# Side-chain changes in a minibinder against YjhB

Target, the NUDIX-family ADP-ribose pyrophosphatase YjhB from an unclassified Phyllobacterium: MAQIPLSPTVDGVSAVCIRNEAFLLVERGREPSKGWLAFPGGRREEGEAPDAAAIRELFEETGIIATEVSYLDTVVFDYSTPEFPAPKAYHLAVFLAHDPVGEAVAADDAAAVHWLKFEEMAAFDVTPSVLEMADTLTRNFKS

Starting binder: SKEEEIEKKIKEVKEKMLDAIETFFAEQPFKPSDSKLMKEEMKKLEKIYNKELKKLRKELKELKK

In silico complex, binder last:
Amino acid sequence: MAQIPLSPTVDGVSAVCIRNEAFLLVERGREPSKGWLAFPGGRREEGEAPDAAAIRELFEETGIIATEVSYLDTVVFDYSTPEFPAPKAYHLAVFLAHDPVGEAVAADDAAAVHWLKFEEMAAFDVTPSVLEMADTLTRNFKS
Amino acid sequence: SKEEEIEKKIKEVKEKMLDAIETFFAEQPFKPSDSKLMKEEMKKLEKIYNKELKKLRKELKELKK
Repeated sequence: MAQIPLSPTVDGVSAVCIRNEAFLLVERGREPSKGWLAFPGGRREEGEAPDAAAIRELFEETGIIATEVSYLDTVVFDYSTPEFPAPKAYHLAVFLAHDPVGEAVAADDAAAVHWLKFEEMAAFDVTPSVLEMADTLTRNFKS
Repeated sequence: SKEEEIEKKIKEVKEKMLDAIETFFAEQPFKPSDSKLMKEEMKKLEKIYNKELKKLRKELKELKK
């Protein structure tokens, strides 16, 4: 079984959902980055395990049901603003959804859902970490 | 007091701003190679909240004169 981080430092989660070598991406419906595509995901709630958060966010945003996920990676980014000048590291845990069930329909804050193969993503505004993950996973399809 | 009410509103806006920042990062992690685009989008977020903070801080300043 994949290792699941149990750290309270995980700020957000995303769920990679794959069908027929295409990735499920959600389109952001509001500024900032309106129209950008990313994996389903969002903020981890206090006391919530990161894998449970990924399963919850996948369902909330798309209606897709997965009961099991495996840990893929953690992406970390530091950011500060004049109002919060001390840099804060933001940790996003990325999970792979297993045997996802249902039809994806945009819900919650998502404006639309897209099933895109990695090669198709160039035509869209896709977040950099999503492109890197999709590239990596697509290479694994062929090895 | 009125001053305390405005100070409370400022605190609430800052809390909402931090929450929005953390939510944005949770949905869209950054890599250094793409930081220019993400910085531009973060400026839009900051502008929304800084506009409201500037308004509230001006009101507070007028009450204290």

The site includes target strands bearing Arg28, Arg43, Phe77 and Tyr90, nearby loops, and a helix around Ser129. The binder has two helices joined by a loop and starts without a reliable docking position. All structures and binding effects here are computed predictions, so they may be mistaken.

## The binder's helices and connecting loop

The first mutant has lysine in place of Ala26, leucine in place of Pro29 and alanine in place of Leu53, and it ranks lower than the start. Neither docks convincingly, so contacts offer no explanation.

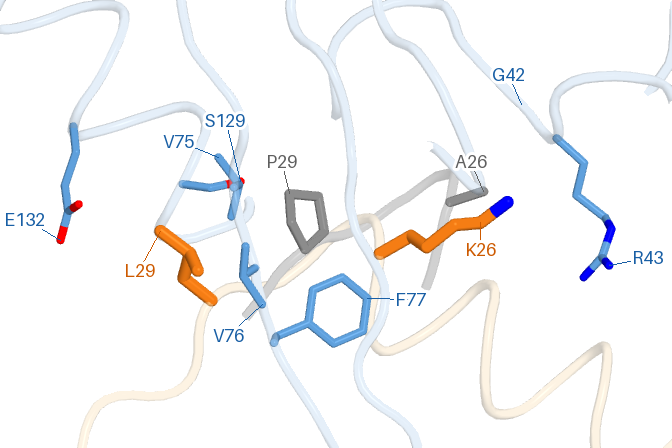
Lysine at 26 and leucine at 29 near target Arg43, Phe77 and Ser129, with old side chains gray, new ones orange and target residues blue. Each close-up shows one of several predicted models, with close polar atoms joined by dashes; the text goes by what most predictions agree on, which may be fewer bonds.

Glutamate in place of Leu18, with threonine in place of Lys44, is predicted to be harmful. The binder's placement stays uncertain.

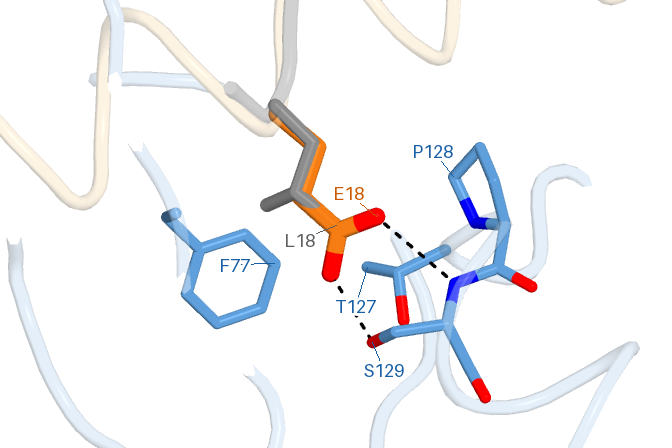
Glutamate at 18 with target Phe77 and Thr127, the old binder overlaid on the new pose.

Tyrosine in place of Phe25, aspartate in place of Glu27, alanine in place of Pro29 and tyrosine in place of Phe30 together rank lower. Again there is no dependable interface to interpret.

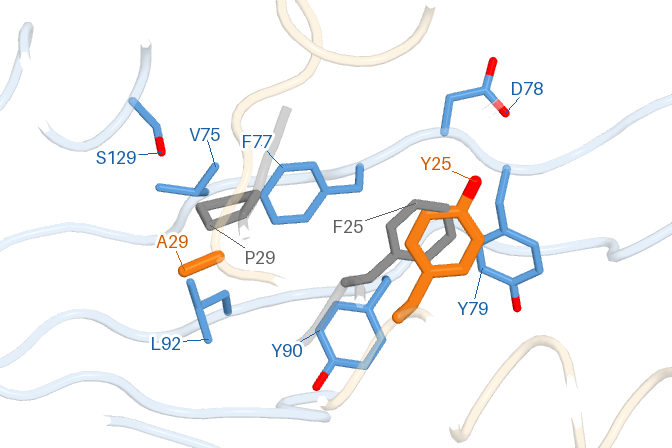
Alanine at 29 and tyrosine at 25 with target Val75, Phe77 and Tyr90.

Glycine in place of Glu41, in the second helix, is expected to help, and this mutant becomes the current lead. The binder now has a credible pose, with Gly41 just grazing target Pro32. Removing a charged side chain may let the helix approach that loop.

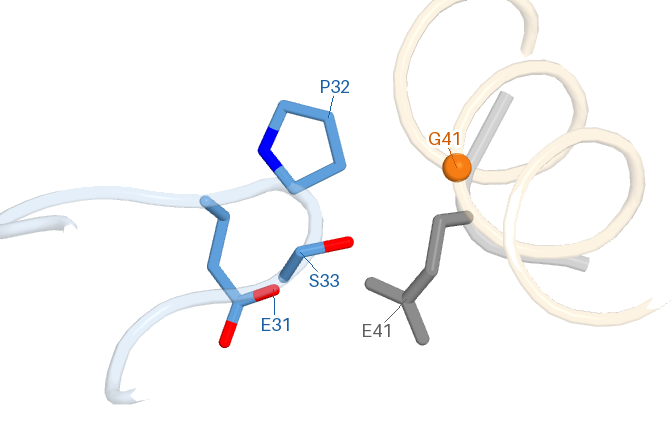
Glycine at 41 beside target Glu31, Pro32 and Ser33.

## The face toward target Arg43 and Tyr90

With isoleucine in place of both Glu22 and Leu45, predicted affinity rises, and both carry forward. Glu22 forms salt bridges with target Arg43 and Lys88, whereas Ile22 lies against target Asp11, Arg43 and Tyr90. Binder Glu15 now pairs with Arg43, and Ile45 keeps leucine's contact with target Pro32. Nonpolar packing may suit position 22, though neither change is tested alone.

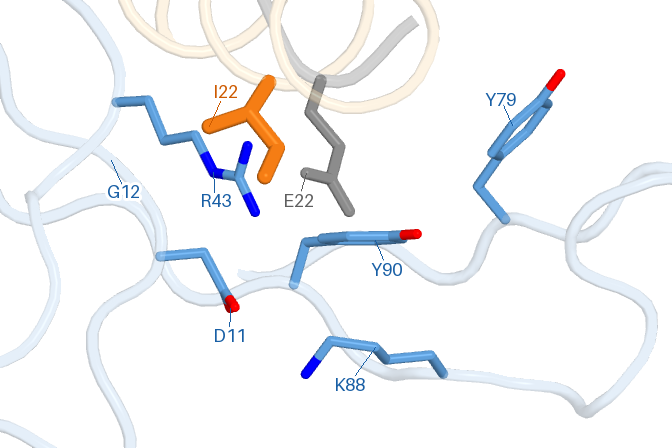
Isoleucine at 22 among target Asp11, Arg43, Lys88 and Tyr90.

Tyrosine in place of Phe25, serine in place of Pro29, arginine in place of Ile45 and proline in place of Asn50 rank far lower. The binder loses its defined pose, including Phe25's packing on target Phe77, Tyr79 and Leu92. Proline may disrupt the second helix, but any of the four could contribute.

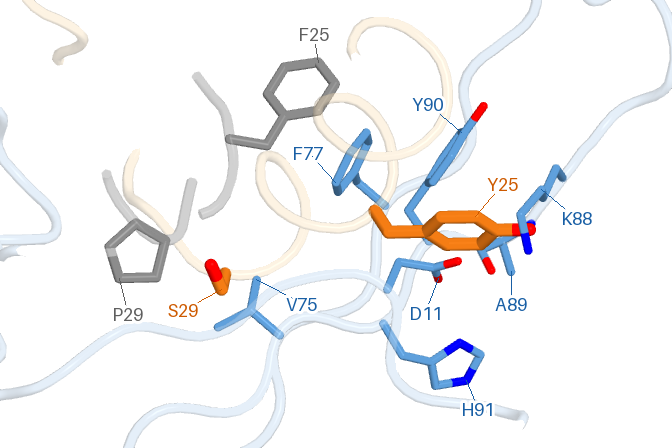
Tyrosine at 25 and serine at 29, overlaid on the earlier pose with target Val75, Phe77 and Tyr90.

Predicted binding is much weaker with methionine in place of Leu18, valine in place of Ile21 and arginine in place of Glu46. Docking again becomes uncertain. In the current lead, Leu18 and Ile21 both rest on target Phe84 and Glu46 hydrogen-bonds to target Tyr79, so several supports are altered at once.

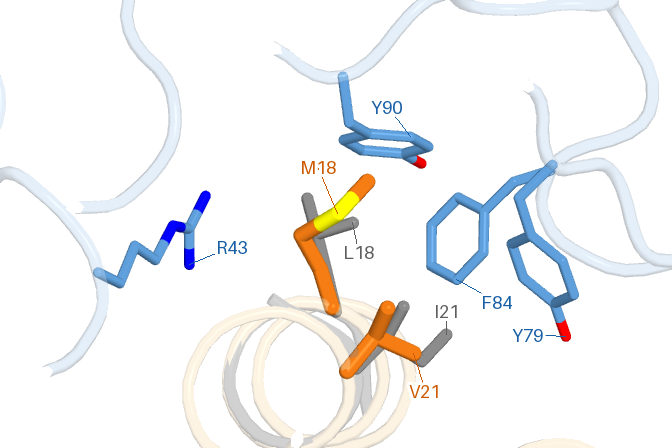
Methionine at 18 and valine at 21, overlaid on the earlier pose with target Arg43, Tyr79, Phe84 and Tyr90.

## The first helix's end and the region around target Phe77

Glutamine in place of Glu27, leucine in place of Met42 and aspartate in place of Glu46 are predicted to be helpful and enter the current lead. Glu27 pairs with target Arg28 but sits near the like charge of target Glu61. Neutral Gln27 hydrogen-bonds to both and to the target's Gly41 backbone, plausibly relieving repulsion. Leu42 and Asp46 preserve contacts with target Tyr79.

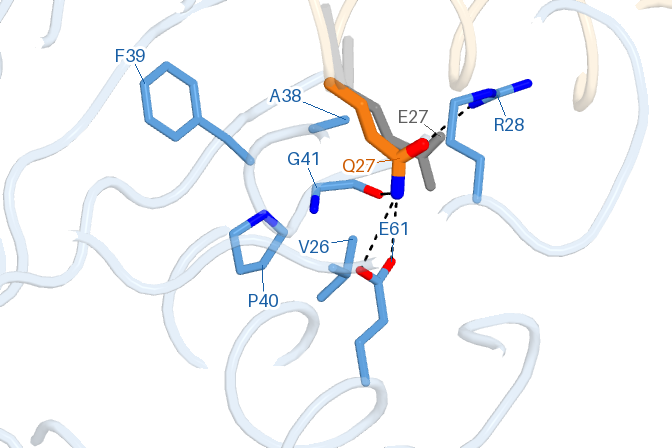
Glutamine at 27 among target Arg28, Phe39, Gly41 and Glu61.

Phenylalanine in place of Gln27 is expected to hurt badly. The ring leans on target Arg28 and Ala38, but glutamine's hydrogen bonds vanish, along with the backbone bond to target Phe39. This pocket appears to need a polar partner.

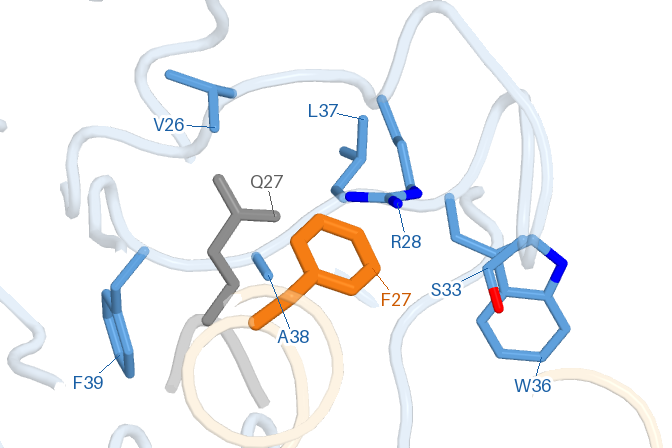
Phenylalanine at 27 with target Arg28, Ala38 and Phe39.

Glutamate in place of Lys11, leucine in place of both Gln28 and Pro29, and arginine in place of Lys31 rank higher, and all are kept. Binder Leu28 extends glutamine's contact with target Thr127 to target Arg28 and Ala38. Leu29 trades target Val94 for Val130 and Met133, while Arg31 gains a salt bridge to target Asp73. Position 11 makes no lasting contact either way. Leu29 also appears in the lower-ranking first mutant, so context may matter.

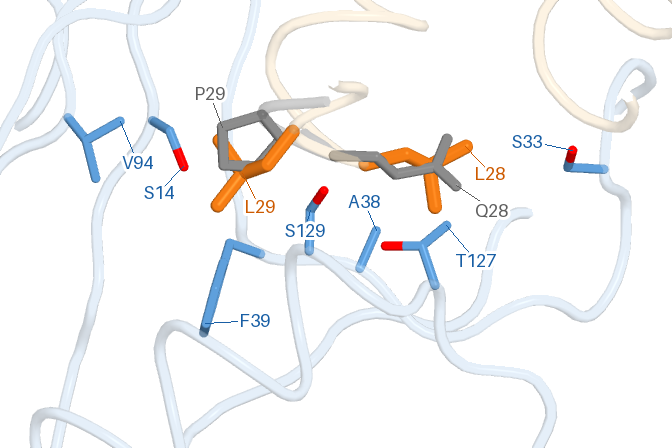
Leucines at 28 and 29 near target Ala38, Phe39, Thr127 and Ser129.

Leucine in place of Phe25 plus isoleucine in place of Phe30 is predicted to be harmless but no gain, so the current lead stands. Leu25 adds target Tyr90 and Leu92 to its Phe77 contact, and position 30 shifts from target Thr127 to Phe77. Binder Ala26 loses a backbone bond to target Ser14, perhaps offsetting the new packing.

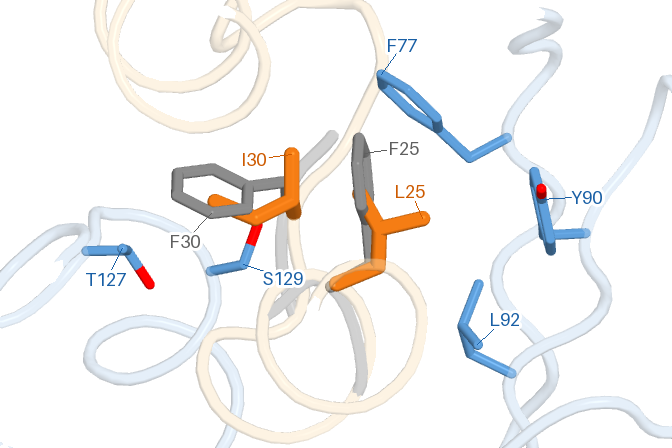
Leucine at 25 and isoleucine at 30 with target Phe77, Tyr90, Leu92 and Thr127.

When those two changes are joined by alanine in place of Met38, predicted affinity rises, and all three carry forward. Met38 has no consistent target contact, whereas Ala38 sits against target Phe77. The comparison with the previous mutant credits alanine in this background, perhaps because its small size lets the second helix settle closer.

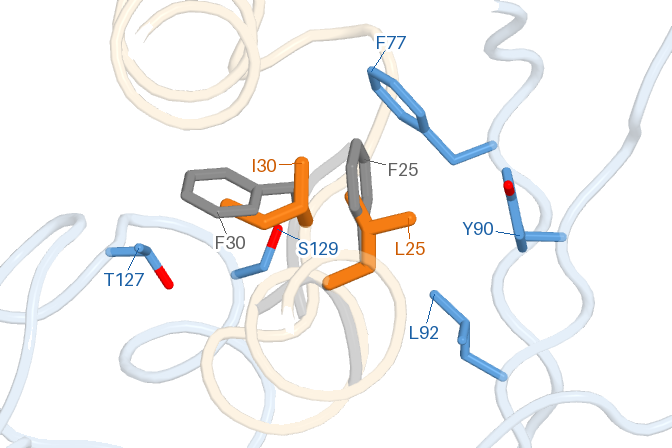
Leucine at 25 and isoleucine at 30 in the Ala38 mutant, with target Phe77, Tyr90 and Leu92.

## Packing along both helices

Predicted affinity falls with valine in place of Leu28. Valine retains the packing and backbone bond with target Thr127 but loses target Arg28, Trp36 and Ala38. It is probably too short to span this pocket.

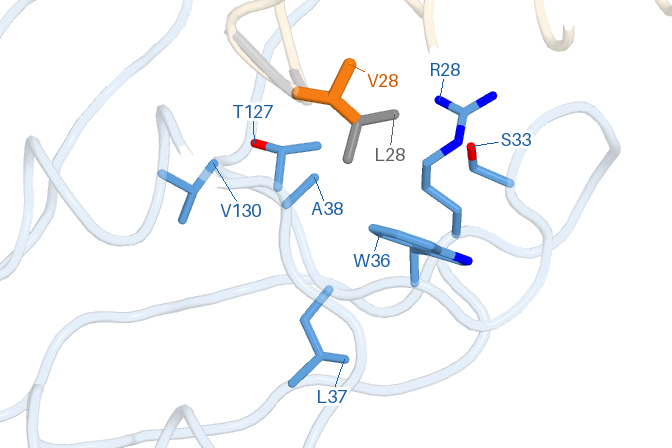
Valine at 28 with target Arg28, Trp36, Ala38 and Thr127.

Tyrosine in place of Ile22, with asparagine in place of Ile45, ranks much lower. Tyr22 keeps isoleucine's partners and adds a hydrogen bond to target Lys88, while Asn45 still meets target Pro32. Binder Leu18 loses target Tyr90, and binder Arg31 its salt bridge to target Glu132, but the contacts hardly explain so large a drop.

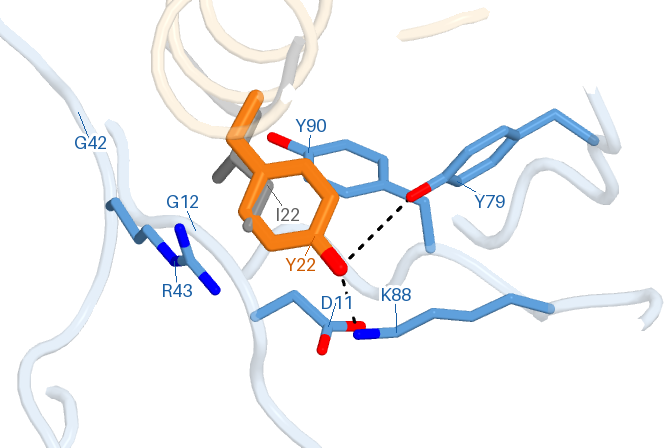
Tyrosine at 22 among target Asp11, Arg43, Lys88 and Tyr90.

Glutamine in place of Leu42 is predicted to be very harmful. Leucine covers target Phe77 and Tyr79, while glutamine leaves both for Thr81, and binder Gln27 loses its backbone bond to target Phe39. The aromatic patch seems to need a nonpolar neighbor.

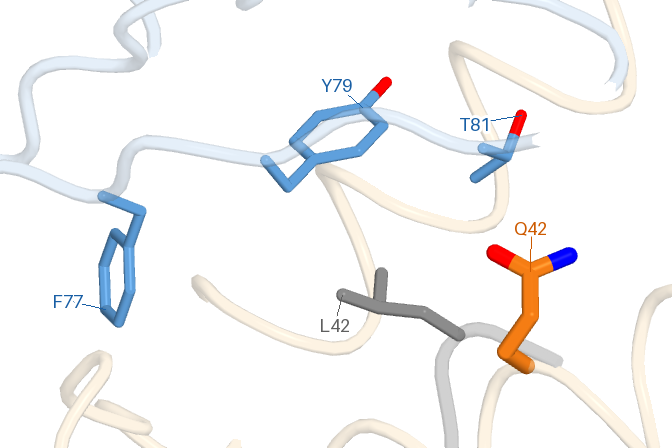
Glutamine at 42 near target Phe77, Tyr79 and Thr81.

Leucine in place of Ile22 and isoleucine in place of Leu28 make predicted binding far weaker. Leu22 exchanges target Asp11 for Tyr79, and binder Glu15 loses its salt bridge. Ile28 leaves leucine's pocket and touches only target Ser33. As with valine, branching next to the backbone may fit poorly at 28, though the paired changes prevent firm attribution.

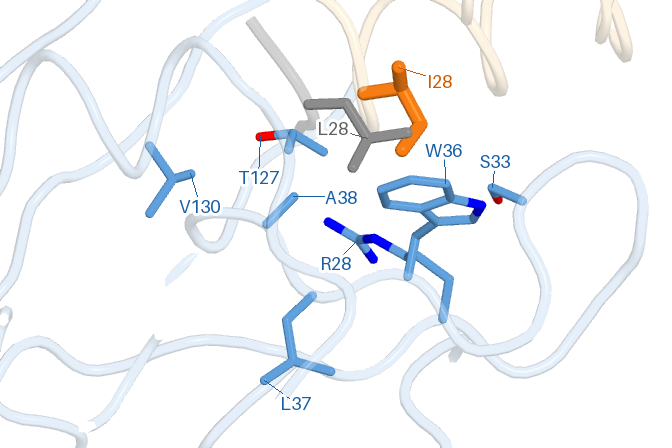
Isoleucine at 28 with target Arg28, Ser33, Trp36 and Thr127.

Glutamate in place of Asp19, aspartate in place of Ile22, proline in place of Leu29 and methionine in place of Leu42 are expected to hurt greatly. Pro29 gives up target Phe39 and Met133. Asp22 gains a salt bridge to target Lys88, but binder Leu18 loses target Arg43 and Tyr90. Glu19 only brushes Arg43, and Met42 keeps leucine's partners. Lost packing may outweigh the new polar contacts.

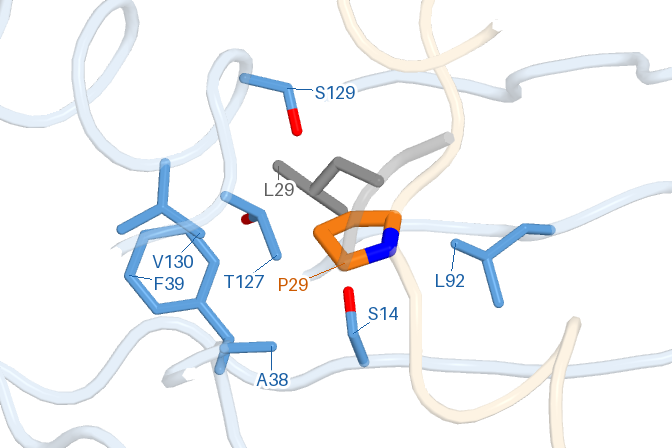
Proline at 29 near target Phe39, Ser129 and Val130.

With glutamate in place of Ile21 and methionine in place of Phe24, predicted affinity falls sharply. Glu21 swaps packing on target Tyr79, Phe84 and Tyr90 for a hydrogen bond to Tyr90, and binder Met17 and Leu18 also lose Phe84. Met24 retains target Pro32 and adds Arg28, making the charge among aromatic rings the likelier cause.

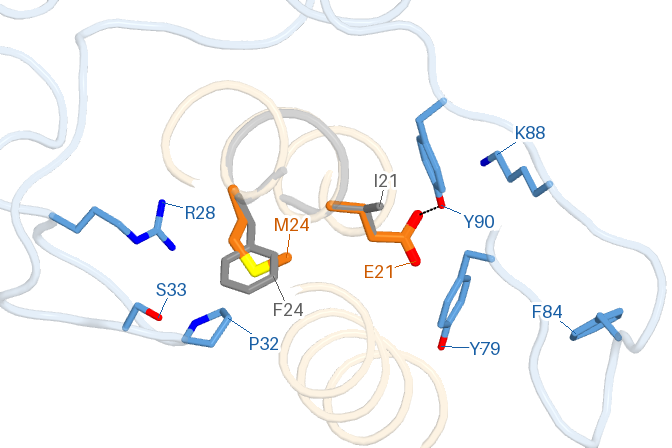
Glutamate at 21 and methionine at 24 with target Pro32, Tyr79, Phe84 and Tyr90.

## The whole interface

The best design is the mutant that introduces Ala38, which ranks far above the start and has a confidently modelled interface: SKEEEIEKKIEEVKEKMLDAIITFLAQLLIRPSDSKLAKEGLKKIDKIYNKELKKLRKELKELKK

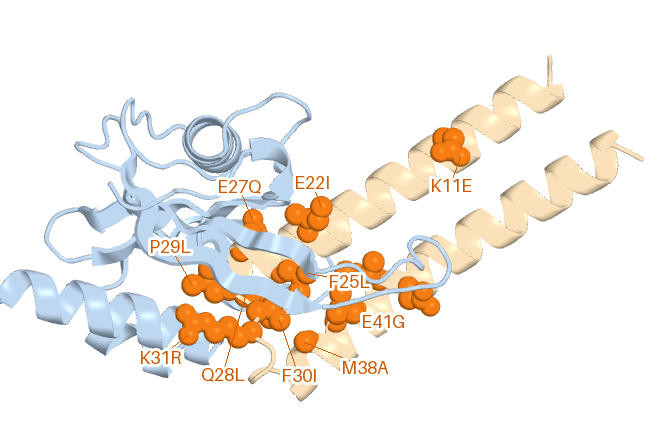
The final complex, target pale blue and binder pale orange, with side chains that differ from the start as orange spheres.

The predictions favor nonpolar side chains at binder positions 18, 21, 22, 25 and 42, covering target Phe77, Tyr79, Phe84 and Tyr90. Position 27 suits a neutral hydrogen-bonding glutamine between target Arg28 and Glu61. Leucine at 28 reaches from target Thr127 to Trp36, and leucine at 29 meets target Phe39 and Met133. Small residues are favored at 38 and 41 in the second helix. Binder Glu15 and Arg31 pair with target Arg43 and Asp73, though their separate contributions are untested.

The clearest predicted liabilities are phenylalanine at 27, valine at 28 and glutamine at 42. Isoleucine at 28, glutamate at 21 and departures from Ile22 also look unfavorable, but that evidence comes from mutants carrying several changes.